Target, a DUF3168 domain-containing protein from Paracoccaceae: MSGERKALRADLRAAIDGIKSLYGPLATAPVISAWAQSLDPKALPVIGVATPSEECSAATQDTTALDLTAVVVIKRVERTGDDGTALEDALDDDAEALIGPIEAAMQSARRDFELRSSAIDISGAGSPRVGTLTLTFAASDHRARTIP

Starting minibinder, 75 residues: SPPFYLLVKLLRKFVKYKGISKASDLEDPKVRKALSNFIKRAKIFGASIDEIKEEARKILKKAGLEDEDIDEALQ

This is the structural model for those sequences.
């Protein structure tokens, strides 16, 4: 029915591909789905992209306003001997380095696009541990109404 | 071009991350790709080519490179 979330994901993937090559630590990290699960620790780090939700409202009689959620995840594996400090710091460095350039790239494509939250989670059990940075962005769009 | 300086910050971190300190370091394909993408993305963000090269030059000179090696890498 709607292509707006697909287009948002495509634009976001293109922005990340352009930016990650300039950011050394993640230059070779594959860009995959944020829904990917059970990743082999040897395959990390990875960058995941998803657009999990869309909130619709009437903007005009002819236009639906869309509030879209875009998610970028960064997953990293803990190095041997780390107590979580280096992993947490690395994910925080990723956020500091990438949020601004991602927003700027999306906004240069004339999208309303801004960070809503930034969160770090480190798995509590297992060896090696996996850390996840989750960046949540609000984006807006419009869809023509097909009902008179 | 306000978003351009976000890229400048990112390039500075990249140079530190790779430990770039000499002309031979600019031969690394990953370094060449990063510099090329810096220029390409900076143009999209509205920076002039002169501004782009000047900011990249500042970063690379601070890392220890000479102007002629920098100019070759940025052409």
């Amino acid at each position: 029915m709607s292509g707006e979330r697909k287009a948002l994901r495509a634009d976001l993937r293109a922005a990340i591909d352009g930016i990650k090559s300039l950011y050394g630590p993640l230059a070779t990290a594959p860009v995959i789905s944020a829904w990917a699960q059970s990743l082999d620790p040897k395959a990390l780090p990875v960058i995941g992209v998803a657009t999990p939700s869309e909130e619709c409202s009437a903007a005009t009689q002819d236009t639906t306003a869309l509030d879209l959620t875009a998610v970028v995840v960064i997953k990293r594996v803990e190095r041997t001997g780390d107590d979580g400090t280096a992993l947490e710091d690395a994910l925080d460095d990723d956020a500091e380095a990438l949020i601004g350039p991602i927003e700027a790239a999306m906004q240069s494509a004339r999208r309303d696009f801004e960070l809503r939250s930034s969160a770090i989670d480190i798995s509590g059990a297992g060896s090696p541990r996996v850390g996840t940075l989750t960046l949540t962005f609000a984006a807006s769009d419009h869809r023509a109404r097909t009902i008179p | 071009s306000p978003p351009f300086y976000l890229l400048v910050k990112l390039l500075r971190k990249f140079v530190k991350y790779k430990g770039i300190s000499k002309a031979s370091d600019l031969e690394d394909p990953k370094v060449r790709k990063a510099l090329s993408n810096f220029i390409k993305r900076a143009k999209i963000f509205g920076a002039s080519i002169d501004e782009i090269k000047e900011e990249a030059r500042k970063i690379l000179k601070k890392a220890g490179l000479e102007d002629e090696d920098i100019d070759e890498a940025l052409q």

The site spans two helical stretches of the target, Ala14 to Leu22 and Glu96 to Ser108, plus a loop from Tyr23 to Thr28. The binder faces it with its first and third helices.

All structures and outcomes here come from prediction, and none from experiment. Each design makes one mutation in the parent sequence, meaning the best binder so far.

## Design 1: position 45

Problem: What does mutating phenylalanine 45 to tyrosine do?

Solution: Predicted affinity is about the same, so the parent sequence stays. Either ring, projecting from the third helix, rests on target Ala104, Ala105 and Ser108. Tyrosine adds a hydrogen bond to the Ala105 backbone, with no evident benefit.

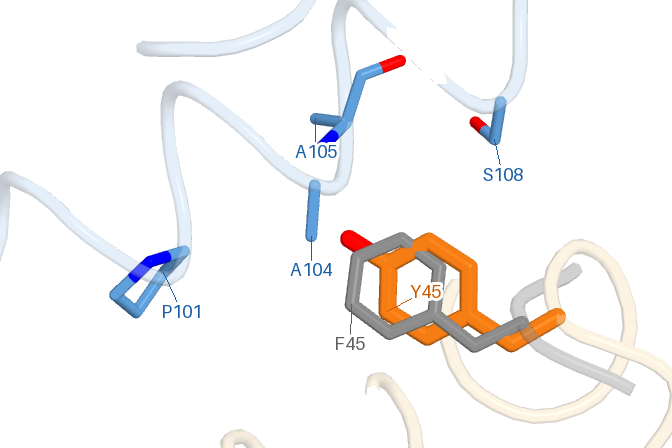
Phenylalanine 45 (old side chain, gray) to tyrosine (new, orange), beside target Ala104, Ala105 and Ser108 (blue). Each close-up shows one of several predicted models, with close polar atoms joined by dashes; some don't hold up in repeat predictions, and the text doesn't count them.

## Design 2: position 38

Problem: How does phenylalanine 38 to valine fare in the third helix?

Solution: The modelled interface deteriorates. Phenylalanine lies against target Leu22, while the variant has no reliable placement. Valine is probably too short to cover that leucine.

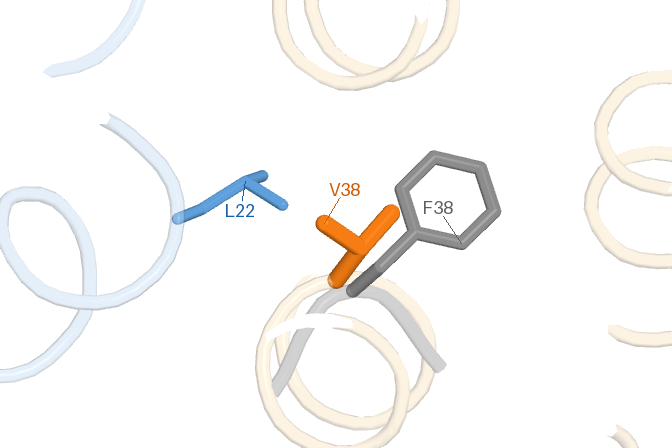
Phenylalanine 38 to valine, overlaid on the parent's pose, with target Leu22.

## Design 3: position 45

Problem: What about phenylalanine 45 to tryptophan?

Solution: Predicted affinity decreases. The packing on target Ala104, Ala105 and Ser108 gives way to an uncertain pose. This patch seems to accommodate a single ring, as in phenylalanine or tyrosine, better than a fused pair.

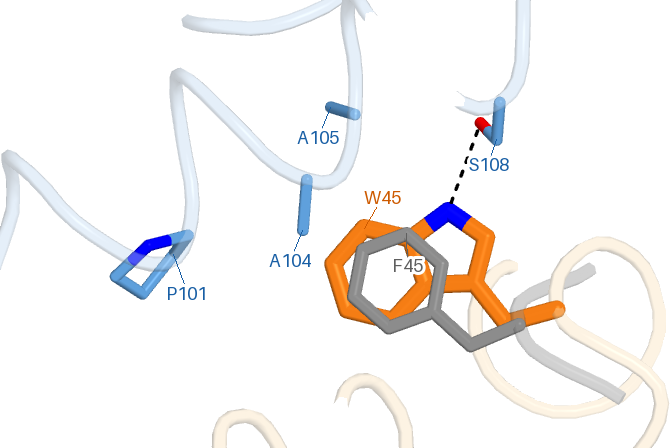
Phenylalanine 45 to tryptophan, near target Ala104, Ala105 and Ser108.

## Design 4: position 6

Problem: In the first helix, what follows from leucine 6 to phenylalanine?

Solution: This design is less likely to bind, by the model. Leucine sits on target Gly100 and Pro101, whereas the variant cannot be placed with confidence. A rigid ring may fit poorly so near the target's backbone.

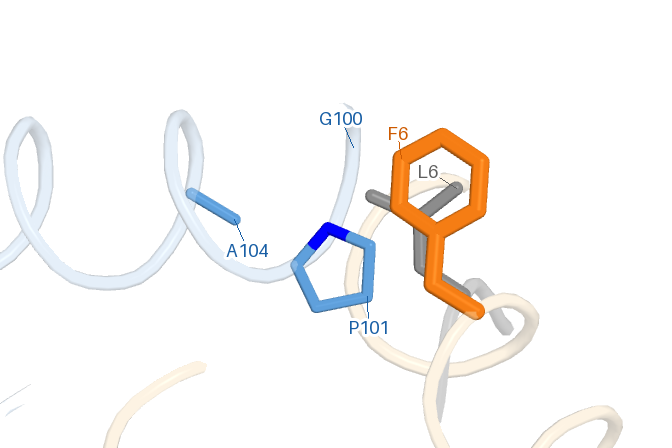
Leucine 6 to phenylalanine, with target Gly100, Pro101 and Ala104.

## Design 5: position 17

Problem: Further along that helix, what does tyrosine 17 to lysine do?

Solution: It is predicted to weaken binding. Tyrosine covers Gly24 and Pro25 in the target's loop, and with lysine the pose is unsettled. Aromatic rings often stack well on proline, which a flexible, charged chain probably cannot match.

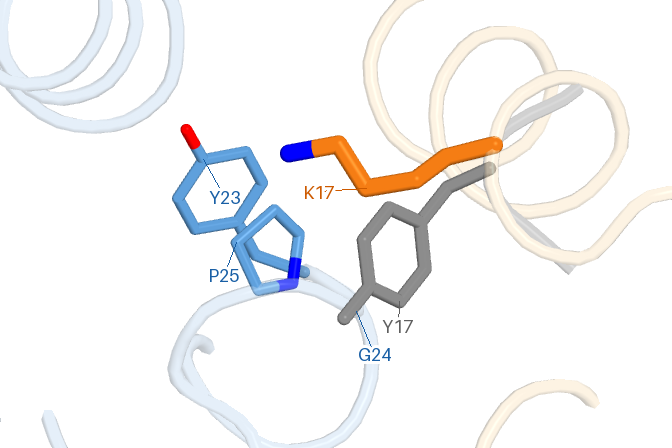
Tyrosine 17 to lysine, overlaid on the parent's pose, with target Gly24 and Pro25.

## Design 6: position 41

Problem: How does arginine 41 to asparagine, in the third helix, compare?

Solution: The mutation is expected to reduce affinity. Arginine only grazes target Ala14, Ala15, Gly18 and Ala105, and the variant finds no dependable pose. A short polar group presumably offers this nonpolar patch even less.

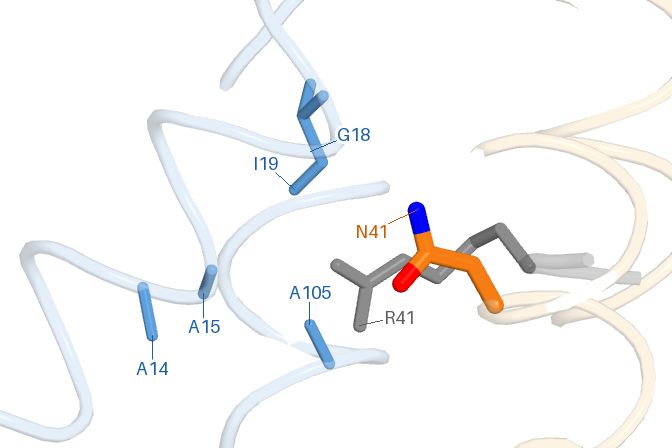
Arginine 41 to asparagine, near target Ala14, Ala15, Gly18 and Ala105.

## Design 7: position 17

Problem: What happens with tyrosine 17 to arginine?

Solution: Predicted affinity decreases. Without the ring on target Gly24 and Pro25, the binder's placement becomes doubtful. Like lysine, arginine seems a poor substitute for an aromatic face.

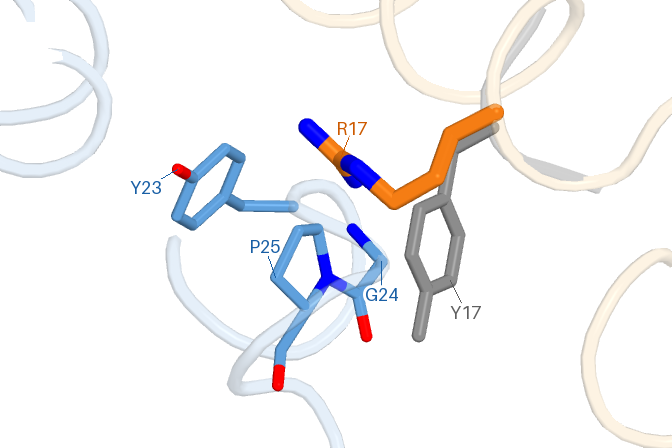
Tyrosine 17 to arginine, overlaid on the parent's pose, with target Gly24 and Pro25.

## Design 8: position 41

Problem: What about arginine 41 to phenylalanine?

Solution: Predicted affinity increases greatly, and this becomes the parent sequence. Where arginine skimmed the surface, phenylalanine packs against target Gly18, Ile19 and Ala105, bridging both helical stretches. Binder Asn37 also gains contact with target Gly18. The small glycine and alanine likely leave a hollow that a ring can fill without burying a charge.

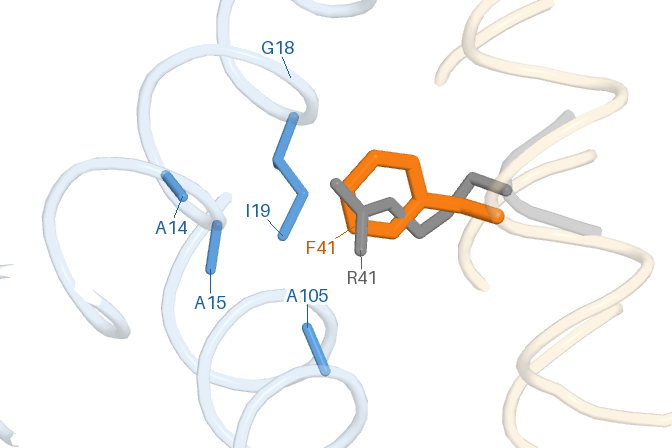
Arginine 41 to phenylalanine, with target Gly18, Ile19 and Ala105.

## Design 9: position 6

Problem: How does leucine 6 to isoleucine fare?

Solution: The modelled interface deteriorates sharply. Leucine's fit on target Gly100 and Pro101 is replaced by no clear binding arrangement. Since the two residues are isomers, and phenylalanine also falls short, shape appears to matter beyond hydrophobicity.

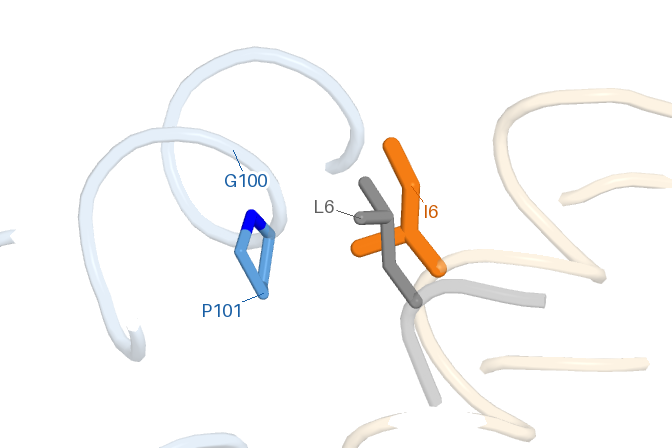
Leucine 6 to isoleucine, beside target Gly100 and Pro101.

## Design 10: position 37

Problem: In the third helix, what does asparagine 37 to tyrosine do?

Solution: It is predicted to weaken binding greatly. Asparagine touches target Gly18 and hydrogen bonds to Ser21. Tyrosine touches both but bonds to target Asp17 instead. Binder Lys33 also loses target Ser21, and binder Phe41 loses target Ala105, suggesting that the bulkier residue disturbs its neighbours.

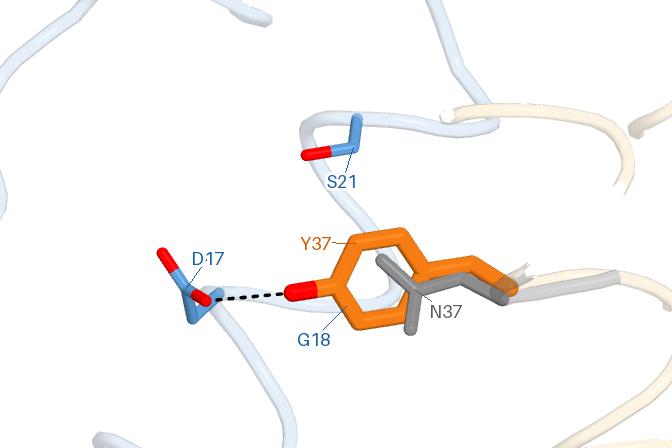
Asparagine 37 to tyrosine, with target Asp17, Gly18 and Ser21.

## Design 11: position 37

Problem: What follows from asparagine 37 to leucine?

Solution: By the model, this design is far less likely to bind. Leucine keeps the contact with target Gly18 but cannot hydrogen bond to Ser21, and binder Lys33 loses that serine too. With size roughly preserved, the missing polar amide is the likely cause.

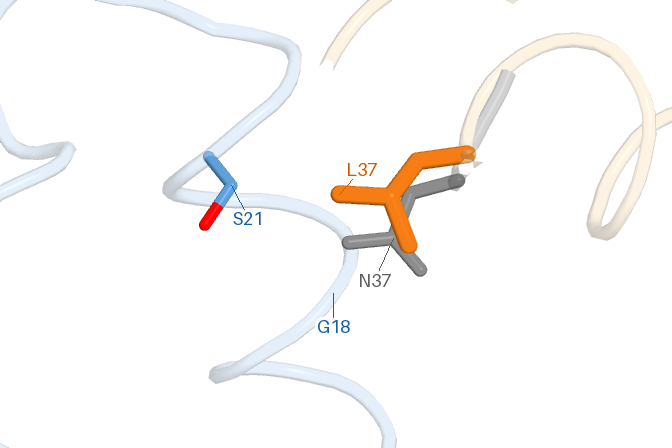
Asparagine 37 to leucine, beside target Gly18 and Ser21.

## Design 12: position 44

Problem: How does isoleucine 44 to phenylalanine, in the third helix, compare?

Solution: Predicted affinity decreases steeply. Isoleucine just brushes target Ser108, while phenylalanine packs against Ser108 and Ala109. The added contact does not explain the loss.

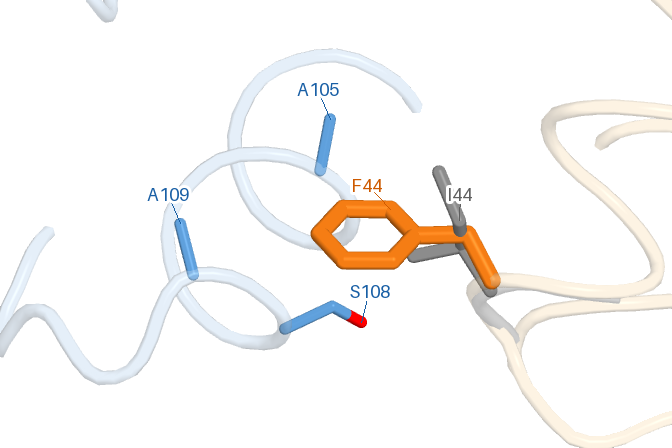
Isoleucine 44 to phenylalanine, near target Ser108 and Ala109.

## Design 13: position 42

Problem: What happens with alanine 42 to glycine in the same helix?

Solution: The modelled interface improves, and Gly42 joins Phe41 in the parent sequence. Neither alanine nor glycine touches the target consistently, so contacts leave this gain unexplained.

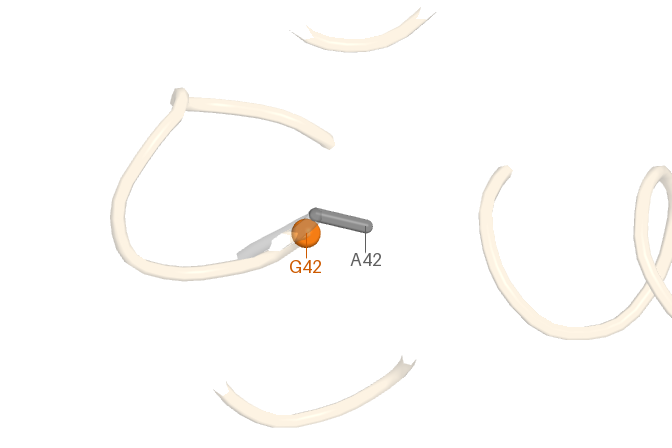
Alanine 42 to glycine, with no target residue close enough to draw.

## Design 14: position 37

Problem: With binder Gly42 in place, what does asparagine 37 to tyrosine do?

Solution: It is again expected to reduce affinity greatly. Tyrosine lies against target Gly18 and Ser21 without asparagine's hydrogen bond. Binder Leu7 picks up target Leu22, but binder Lys30 and Lys33 lose target Thr28 and Ser21, respectively. Every substitution tried here gives up the bond to Ser21, which suggests that it matters.

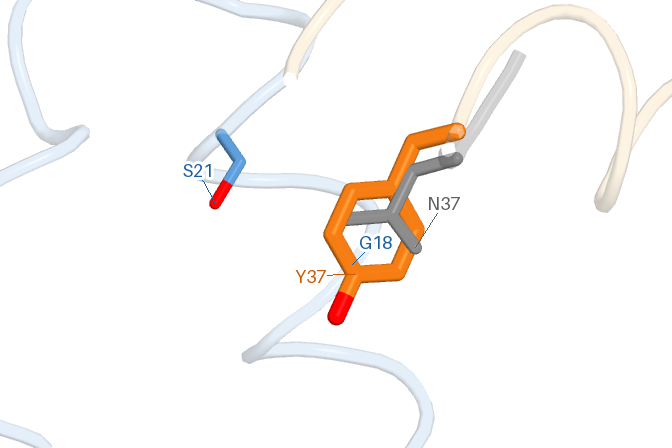
Asparagine 37 to tyrosine, with target Gly18 and Ser21.

## Design 15: position 17

Problem: How does tyrosine 17 to lysine fare in the current parent sequence?

Solution: Predicted affinity decreases sharply. Tyrosine covers target Gly24 and Pro25, whereas lysine scarcely reaches Pro25. Binder Leu10 also loses target Ala97, and binder Lys30 loses target Thr28, so the ring may help seat the wider interface.

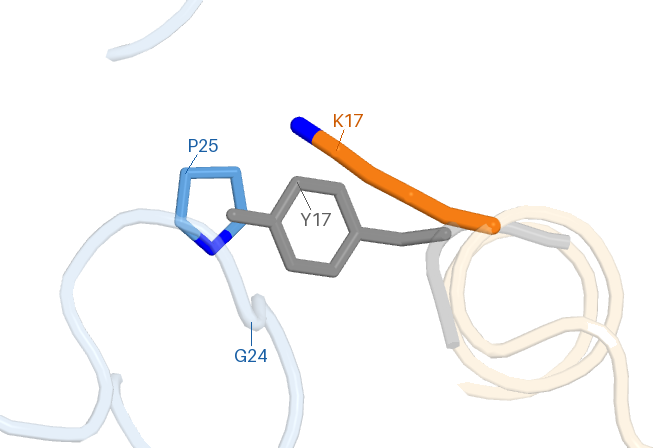
Tyrosine 17 to lysine, beside target Gly24 and Pro25.

## Design 16: position 13

Problem: In the first helix, what follows from lysine 13 to glycine?

Solution: The mutation is predicted to strengthen binding and is carried forward. Lys13 forms a salt bridge with target Glu96 in the starting design, but has no lasting target contact in the parent sequence. Glycine has none either, so the contacts do not account for the gain.

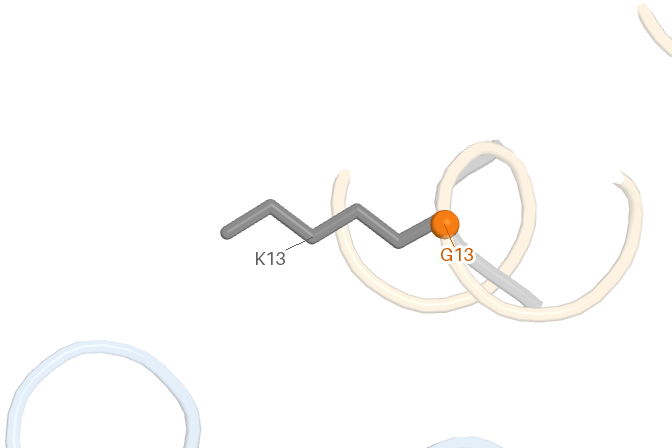
Lysine 13 to glycine, with no target residue near enough to show.

## Design 17: position 41

Problem: What does phenylalanine 41 to alanine do?

Solution: The modelled interface deteriorates severely. Phenylalanine contacts target Ala15, Gly18, Ile19 and Ala105, while the variant has no trustworthy pose. A methyl group probably leaves that space unfilled.

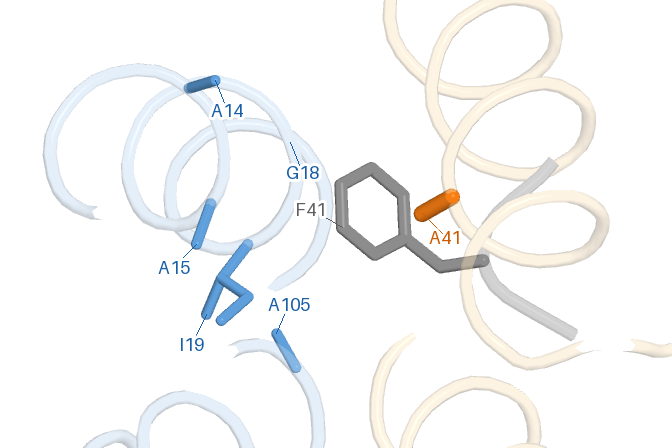
Phenylalanine 41 to alanine, with target Ala15, Gly18, Ile19 and Ala105.

## What this target wants

The best design combines arginine 41 to phenylalanine, alanine 42 to glycine and lysine 13 to glycine. It has a confidently modelled interface and far higher predicted affinity than the start.

Final sequence: SPPFYLLVKLLRGFVKYKGISKASDLEDPKVRKALSNFIKFGKIFGASIDEIKEEARKILKKAGLEDEDIDEALQ

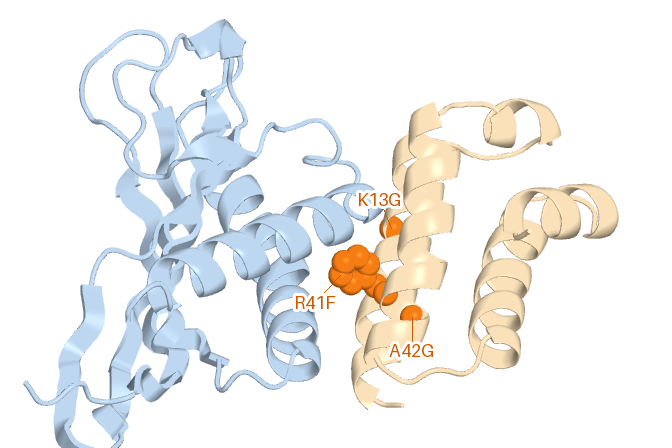
The final complex, with the target pale blue, the binder pale orange and the mutations at positions 13, 41 and 42 as orange spheres.

The predictions favor a largely nonpolar, closely fitted binder face. Phenylalanine is preferred at position 41, between the target's helical stretches, over the charged, polar and small residues tried. Binder Phe38 gathers around target Leu22 with Leu10, Leu11 and Phe14, though those three are untested.

Around this core, the model favors leucine at position 6 against target Gly100 and Pro101, tyrosine at 17 over target Gly24 and Pro25, and phenylalanine or tyrosine at 45 on target Ala104 and Ala105. Asparagine at 37 supplies the hydrogen bond to target Ser21. Glycine is favored at binder positions 13 and 42, for reasons that remain unclear.

On the binder, the predictions argue against shrinking the rings at 38 and 41, putting a positive side chain at 17, reshaping Leu6, replacing the amide at 37, or adding bulk with phenylalanine at 44 or tryptophan at 45.